Mutating a minibinder against a VapC family toxin

The target was a VapC family toxin of a type II toxin-antitoxin system from Gemmatimonadota, possibly a single domain of the protein.

Target sequence: MSAPAIPDGDSVLFDSVAFAYFLDPNPAYYLRAEELFGRIAAGRITGISSTLVLTELLVPYYQRGGGNAPALSATVRSYPKLEWVEVGASIAERAARLRATYNLRTPDAVHVATGLERHAGWFVTNDPRLRRVEREGIRVWLFDELAIPPT

Starting binder: QAFFDDPDRVNEVFDRLIGLGKRGDLGAKVSRLLFLLFGLDGNDPATVKARIKKIKSILKDIKKRAEELFKSTAEDVEAAEEFLAELEQ

The predicted pose of the binder on its target:
């Protein structure tokens, strides 16, 4: 069934999938992202992302010569009320434990560690295997299972 | 498509819009606009027509609100309107 709605007042960890959906020309994808990001900008939910997201988003733009990468970087970093969390030693160490425990790829482990460090209540992603980390106390919401908002 | 082929112009327009978004209560609307604009990159206007329509609606709202709040900020919105006019051609 569809994932439960994230209540106002909660905190949400995003990996790069939410941003990629917002950039996608298909309304089925960008309307879902727009709804969640709109709630962040309005202060109705707290948004949390690792700065690792910038690496994941910018690669295709650098592959095309890099000229538009600064504009994309500025766009995502300026999003109001979205907390960007750097990968420090504490997060890196926590990511190592998560990778060992749950057999995660390193980028996924960094995202989950970031959310746990900031006490995120929800993790919005598109990888169903990441539900394994719910034992850590974070709830996973799969983006592809969300209903497409009406226009 | 031609707009995103000129990175200096892209960066200039986006910087102006980001600055506009720091004023008053415009931040949410401007940020939504910027993401939707970037989603046009690499796609022709026929493919992204519904997104362009939404962009124009948001831009009109931003212009109206900016004129109510900041008498002198309409020029930043005009740069984005020039971009949209080019896409419609």
């Amino acid at each position: 069934m569809s994932a439960p709605a994230i209540p106002d007042g909660d905190s949400v960890l995003f990996d790069s999938v939410a941003f990629a959906y917002f950039l996608d020309p298909n309304p089925a994808y960008y309307l879902r992202a727009e709804e969640l990001f709109g709630r962040i900008a309005a202060g109705r939910i707290t948004g949390i992302s690792s700065t690792l997201v910038l690496t994941e988003l910018l690669v295709p733009y650098y592959q095309r010569g890099g000229g538009n990468a600064p504009a994309l970087s500025a766009t995502v970093r300026s999003y109001p009320k979205l907390e960007w969390v750097e990968v420090g030693a504490s997060i890196a160490e926590r990511a190592a434990r998560l990778r060992a425990t749950y057999n995660l790829r390193t980028p996924d482990a960094v995202h989950v560690a970031t959310g746990l460090e900031r006490h995120a209540g929800w993790f919005v992603t598109n990888d169903p295997r990441l539900r394994r980390v719910e034992r850590e106390g974070i709830r996973v919401w799969l983006f592809d299972e969300l209903a497409i908002p009406p226009t | 498509q031609a707009f995103f082929d000129d990175p200096d112009r892209v960066n200039e327009v986006f910087d102006r819009l980001i600055g506009l978004g720091k004023r008053g209560d415009l931040g949410a609307k401007v940020s939504r606009l910027l993401f939707l604009l970037f989603g046009l990159d690499g796609n022709d206007p026929a493919t992204v027509k519904a997104r362009i329509k939404k962009i124009k609606s948001i831009l009109k709202d931003i212009k109206k609100r900016a004129e109510e709040l900041f008498k002198s900020t309409a020029e930043d919105v005009e740069a984005a309107e020039e971009f949209l006019a080019e896409l419609e051609q």

All structures and binding outcomes here were predicted by computation, and none was measured.

1. The first trial mutated the binder at Ile18→Asn, Ser31→Val and Leu34→Phe. Ile18 had rested against target Ala74 and Ser78, Ser31 against target Tyr79 and Pro80, and Leu34 had grazed target Thr75. The variant was predicted to bind worse than the parent, meaning the best design so far, here the starting one. It could not be placed reliably on the target, so its contacts were unknown. Polar asparagine may have spoiled a nonpolar contact, but any of the three mutations could have been responsible.

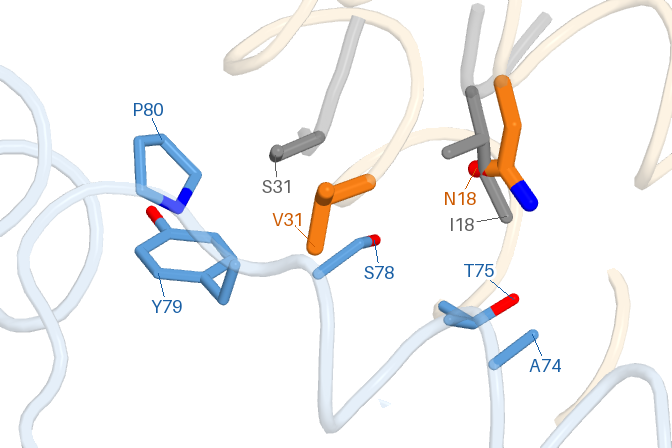
Ser31→Val and Ile18→Asn are overlaid on the parent's pose near target Ala74, Ser78, Tyr79 and Pro80, with old side chains gray, new ones orange and target residues blue. Throughout, dashed lines are the polar contacts of just the one model drawn; the text follows the consensus of the predictions, so the two can differ.

2. Gly27→Ala and Leu36→Phe both altered the binder's second helix, where Gly27 had brushed target Pro80 and Leu36 had leaned on target Tyr30. When assessed, the variant underperformed the parent in predicted binding. No dependable binding geometry emerged. Both mutations added bulk, so crowding was a possible cause.

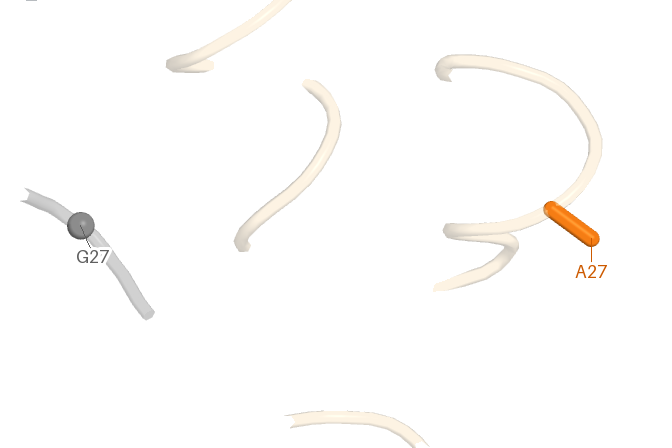
Gly27→Ala is shown with the variant laid onto the parent's pose.

3. Ala28→Lys was paired with Asp41→Ala. Ala28 had lightly touched target Ala41 and Pro80, while Asp41, in a binder loop, had formed a salt bridge with target Arg64. The mutations undermined the predicted interaction and left the binder's placement uncertain. Alanine cannot form that bridge, which offered one explanation, although the new lysine may also have contributed.

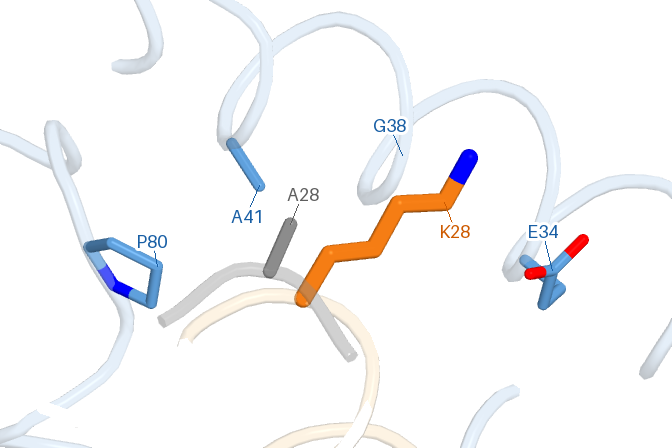
Ala28→Lys is shown with target Glu34, Gly38, Ala41 and Pro80.

4. Phe35→Tyr added a hydroxyl to a binder ring that had nestled among target Phe19, Phe22, Leu23, Thr75, Val76 and Tyr79. The binder ended up with worse predicted binding, so the starting design remained the parent. No trustworthy pose was found. Burying a hydroxyl among largely nonpolar residues can be costly, and that may have mattered in this particular sequence.

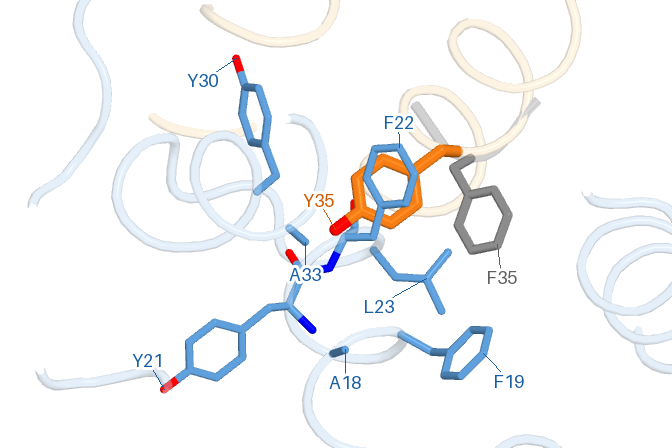
Phe35→Tyr is overlaid on the parent's pose, with target residues including Phe19, Phe22, Leu23 and Tyr30.

5. This trial combined Ala28→Glu with Arg32→Asn. Ala28 had only just reached target Ala41 and Pro80, and Arg32 had made a salt bridge with target Glu34. The variant outperformed the parent in the prediction, and both mutations were carried forward. Glu28 now lay against target Ala41, Asn32 hydrogen-bonded to target Glu34, and binder Leu34 settled onto target Thr75. Exchanging a long arginine for a short hydrogen-bond donor may have let the helix sit more snugly, though neither mutation was tested alone.

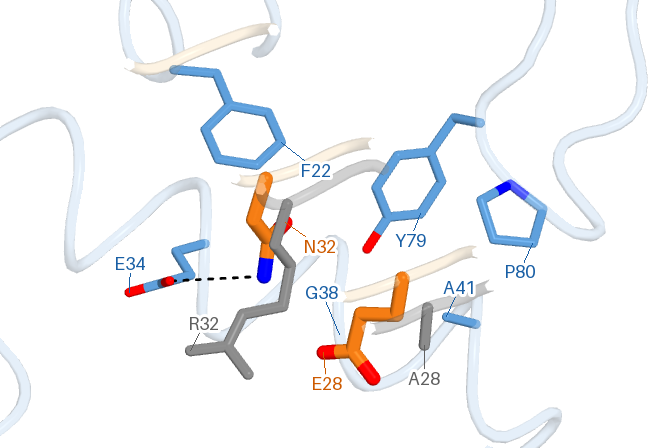
Arg32→Asn and Ala28→Glu are shown with target residues including Glu34, Ala41, Tyr79 and Pro80.

6. Gly39→Trp put the largest side chain where the binder had none and had scarcely met target Leu23 and Pro25. The mutation greatly reinforced the predicted interaction, and this variant became the parent. Trp39 packed against target Asp24, Pro25 and Tyr30 and hydrogen-bonded to the backbone of target Leu23. Binder Phe4 traded its backbone hydrogen bond to target Asn68 for packing. Binder Arg51 lost its hydrogen bond to the backbone of target Asp24, and binder Lys54 lost its salt bridge with target Glu34. The broad indole ring probably covered enough unused surface to outweigh those losses.

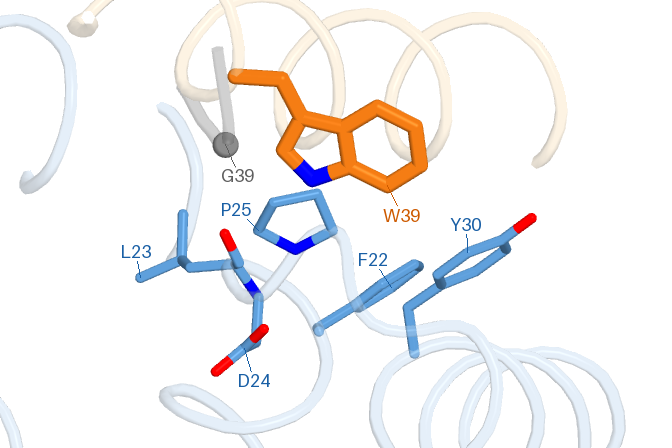
Gly39→Trp is shown with target Phe22, Leu23, Asp24, Pro25 and Tyr30.

7. Leu34→Met replaced the branched side chain resting on target Thr75 with an unbranched one. Predicted binding ended up far worse. Met34 still met Thr75, but binder Arg51 left target Pro25, and binder Phe4 went from packing against target Asn68 back to a backbone hydrogen bond. Flexible methionine may have supported the interface less firmly than leucine, although these small shifts did not explain so large a drop.

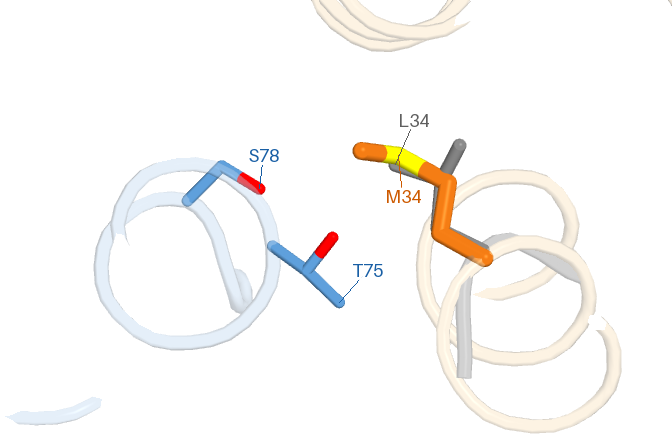
Leu34→Met is shown with target Thr75 and Ser78.

8. Leu34→Met was next combined with Phe35→Tyr. In the parent, Leu34 had contacted target Thr75, and Phe35 had sat among target Phe22, Leu23, Thr75 and Val76. Assessed by prediction, the variant fell far short of the parent. Its position on the target was unresolved. The methionine had been damaging on its own, so the tyrosine was not necessarily to blame.

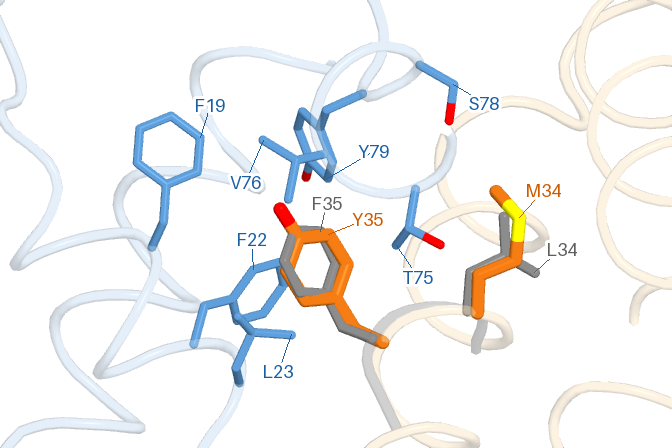
Phe35→Tyr and Leu34→Met are shown with target residues including Phe22, Leu23, Thr75 and Val76.

9. Leu34→Met and Phe35→Tyr were joined by Trp39→Gly. Leu34 had touched target Thr75, Phe35 had occupied the target's nonpolar patch around Phe22 and Val76, and Trp39 had engaged target Leu23, Asp24, Pro25 and Tyr30. Together the mutations severely undermined the modelled interaction. Met34 and Tyr35 kept their predecessors' partners, but Gly39 merely skimmed target Leu23 and Pro25. Among other shifts, binder Ile18 lost target Ser78 and binder Phe38 lost target Leu23. Both the methionine and the missing indole probably contributed.

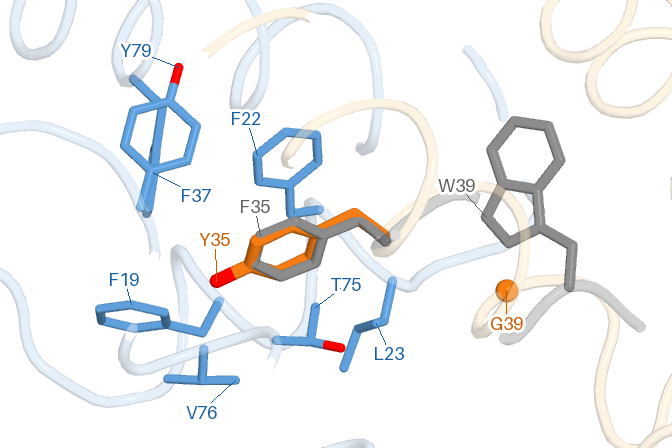
Phe35→Tyr and Trp39→Gly are shown with target residues including Phe22, Leu23, Phe37 and Val76.

10. Phe14→Ile accompanied Phe35→Tyr. Phe14, in the binder's first helix, had covered target Ala71, while Phe35 had contacted target Phe22, Leu23, Thr75 and Val76. The binder was predicted to bind far worse, and no reliable complex was obtained. Isoleucine might have covered the small alanine less well than a flat ring did, but its effect could not be separated from the tyrosine's.

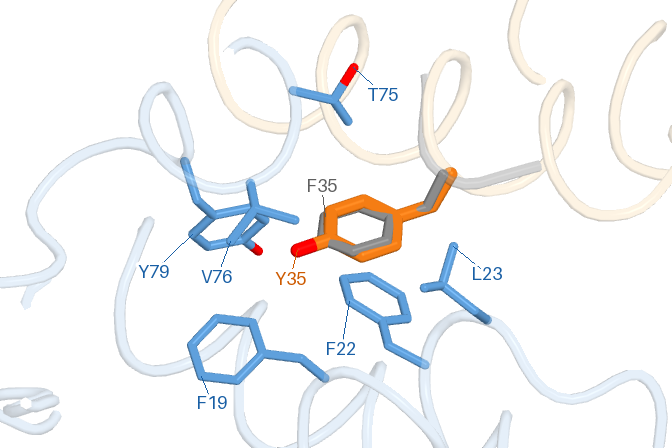
Phe35→Tyr is shown with target Phe19, Phe22, Leu23, Thr75, Val76 and Tyr79.

11. Phe14→Ile, Phe35→Tyr and Trp39→Gly changed three aromatic residues, which had respectively met target Ala71, the nonpolar patch, and the target surface around Pro25. The variant underperformed the parent by a wide margin in computed binding. Ile14 still reached target Ala71, but Tyr35 lacked the contact with target Val76 and Gly39 hardly touched target Leu23. Binder Phe38 exchanged target Leu23 for Thr75, and binder Asn43 picked up target Pro25. Thinner packing overall was the likely cost.

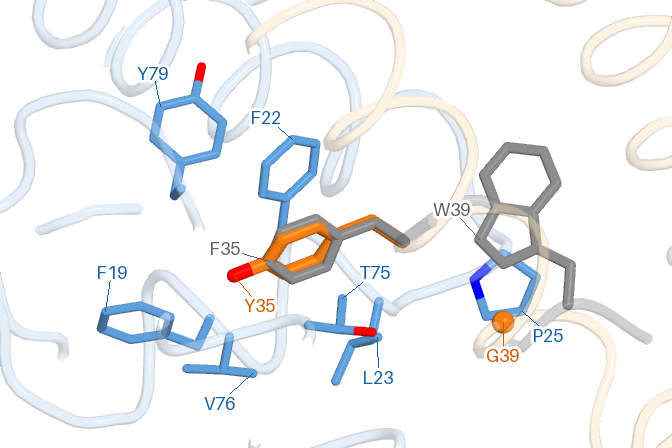
Phe35→Tyr and Trp39→Gly are shown with target residues including Phe22, Leu23, Pro25 and Thr75.

12. Phe35→Tyr and Trp39→Gly were then tried as a pair, altering the ring in the nonpolar patch and removing the one over target Asp24, Pro25 and Tyr30. The predicted interaction was much weakened. Tyr35 retained the phenylalanine's contacts, whereas Gly39 only brushed target Leu23 and Pro25. Binder Arg51 regained its hydrogen bond to the backbone of target Asp24, and binder Lys54 its salt bridge with target Glu34. Read alongside trial 6, this suggested that those polar links were a poor substitute for the tryptophan.

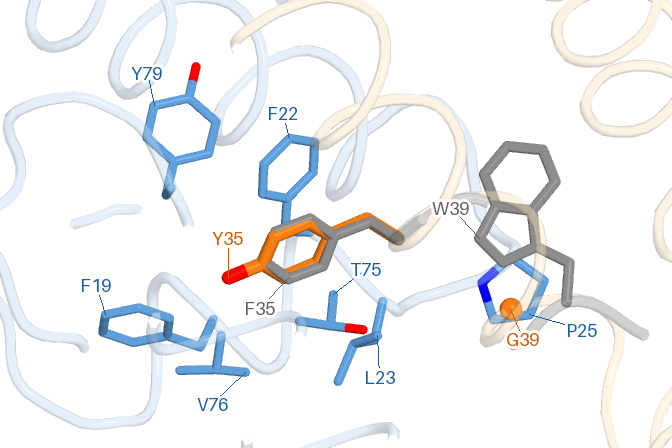
Phe35→Tyr and Trp39→Gly are shown with target residues including Leu23, Pro25, Val76 and Tyr79.

13. Val10→Thr and Ile18→Glu were introduced with Phe35→Tyr. Val10 had grazed target Ala71, Ile18 had lain against target Ala74 and Ser78, and Phe35 had filled the nonpolar patch. Predicted binding ended up far worse, with no convincing placement of the binder. As in trial 1, a polar residue at binder position 18 may have suited that surface poorly, but both trials included other mutations.

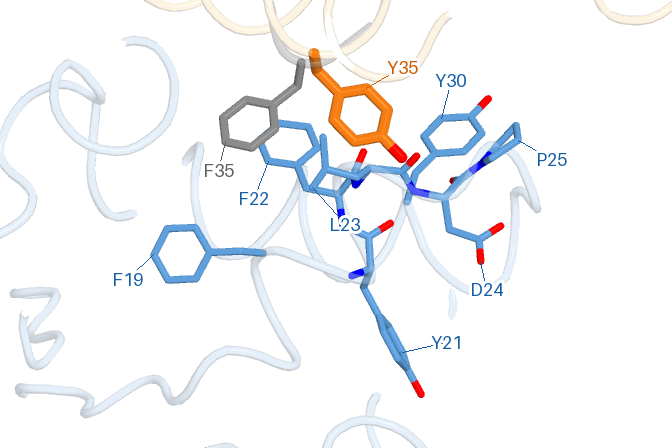
Phe35→Tyr is overlaid on the parent's pose, with target residues including Phe22, Leu23, Pro25 and Tyr30.

14. Phe35→Glu and Trp39→Gly removed the rings that had faced target Phe22, Leu23, Thr75 and Val76 and the neighboring target surface around Pro25. On assessment, predicted binding lagged far behind the parent's. The pose was too uncertain to reveal new contacts. A carboxylate is expensive to bury among nonpolar side chains, which probably compounded the loss of the tryptophan.

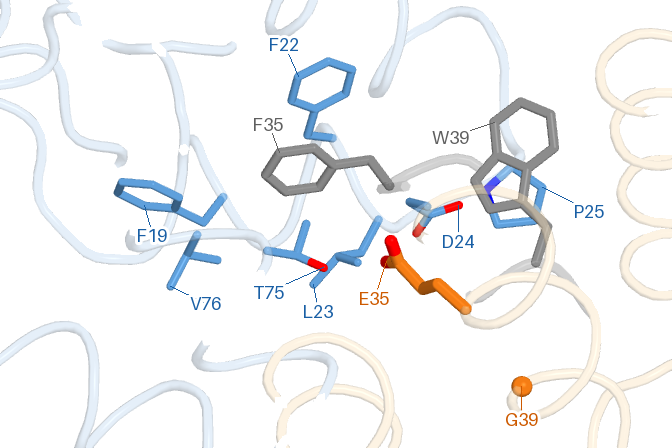
Phe35→Glu and Trp39→Gly are overlaid on the parent's pose near target Phe22, Leu23, Pro25 and Val76.

15. Phe4→Leu altered a loop residue near the binder's N terminus that had rested on target Asn68. This mutation sharply undermined the predicted interaction. Leu4 still packed there and added a backbone hydrogen bond to Asn68, yet binder Trp39 lost target Tyr30 and binder Asp41 lost its salt bridge with target Arg64. The phenyl ring may have helped set the angle at which the whole binder sat.

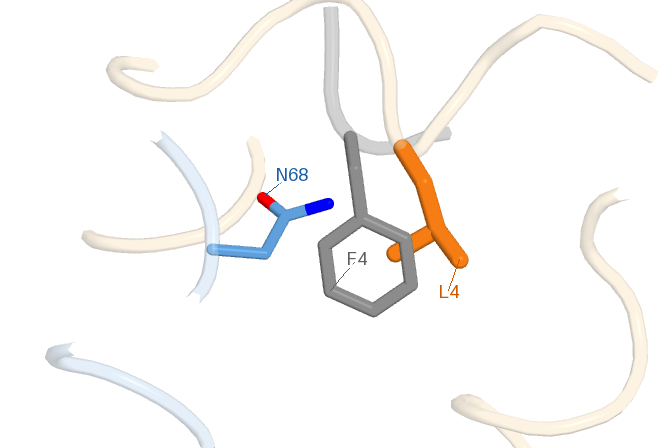
Phe4→Leu is shown with target Asn68.

16. Leu69→Ala shortened a residue in the binder's third helix that had made no consistent contact with the target. The binder ended up with far worse predicted binding. Ala69 made no such contact either, but binder Phe38 lost target Leu23 and binder Trp39 lost target Tyr30. Binder Arg51 gained Tyr30 and a hydrogen bond to the backbone of target Pro25. Leu69 may have braced the fold that presented the aromatic side chains.

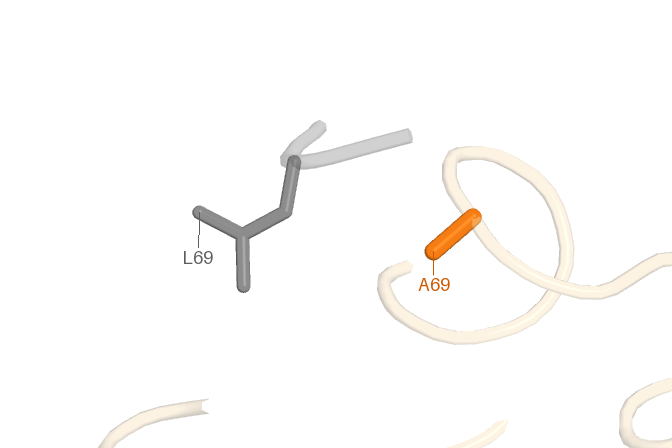
Leu69→Ala is shown with the parent binder laid onto the variant's pose.

17. Arg23→Lys and Lys71→Gly were combined with Phe35→Tyr. Arg23 and Lys71 lay in binder loops without lasting target contacts, while Phe35 had touched target Phe22, Leu23, Thr75 and Val76. The variant outperformed the parent in predicted binding, and all three mutations were kept. Tyr35 held the same partners, and both loop residues stayed clear of the target. Binder Phe38 gained target Thr75, binder Asn11 hydrogen-bonded to the backbone of target Gly67, and binder Phe4 recovered its backbone hydrogen bond to target Asn68. The loop changes may have adjusted the fold enough to accommodate tyrosine, but no single mutation could be credited.

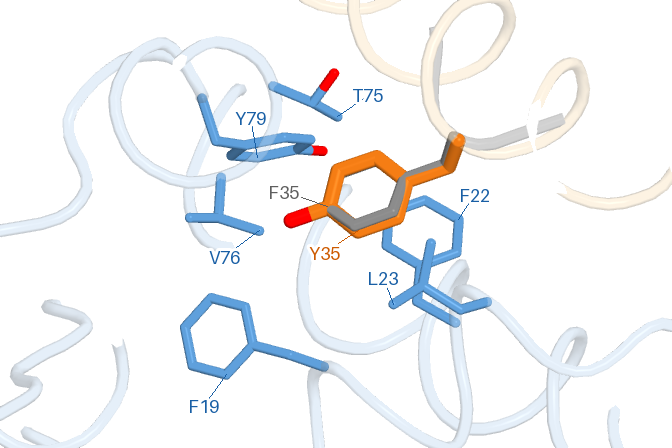
Phe35→Tyr is shown among target Phe19, Phe22, Leu23, Thr75, Val76 and Tyr79.

The best design overall came from trial 17 and carried Arg23→Lys, Ala28→Glu, Arg32→Asn, Phe35→Tyr, Gly39→Trp and Lys71→Gly. It was predicted to bind far better than the starting design, and its interface was modelled with confidence.

Final binder: QAFFDDPDRVNEVFDRLIGLGKKGDLGEKVSNLLYLLFWLDGNDPATVKARIKKIKSILKDIKKRAEELFGSTAEDVEAAEEFLAELEQ

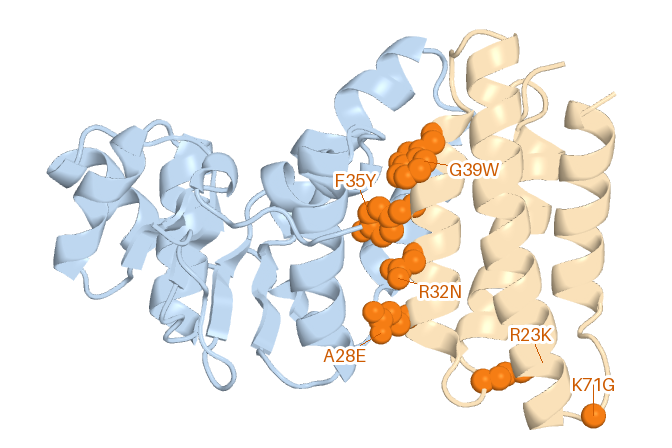
The final complex is shown with the target pale blue, the binder pale orange and the side chains that differ from the start as orange spheres.

The predictions favored a binder whose second helix laid aromatic side chains across the target. The clearest preference was for tryptophan at position 39, covering target Asp24, Pro25 and Tyr30. Binder position 35 suited an aromatic ring against target Phe22, Leu23, Thr75 and Val76, although tyrosine appeared in an improved design only alongside Trp39 and the two loop mutations. Leucine was preferred to methionine at binder position 34, against target Thr75. Binder Phe38, never mutated, spanned target Leu23, Tyr61, Ala71, Leu72 and Thr75.

Around that center, the favored design kept binder Phe4 on target Asn68, Phe14 on target Ala71, Ile18 on target Ala74 and Ser78, and Asp41 paired with target Arg64. Of these, only Phe4 was tested alone. Binder Glu28 and Asn32 were favored as a pair, facing target Ala41 and Glu34. The predictions argued against returning binder position 39 to glycine or trimming Phe4 or Leu69, even though the latter made no direct contribution to the interface. Less certainly, because other mutations came with them, they also disfavored a charge at binder position 35 and polar residues at position 18.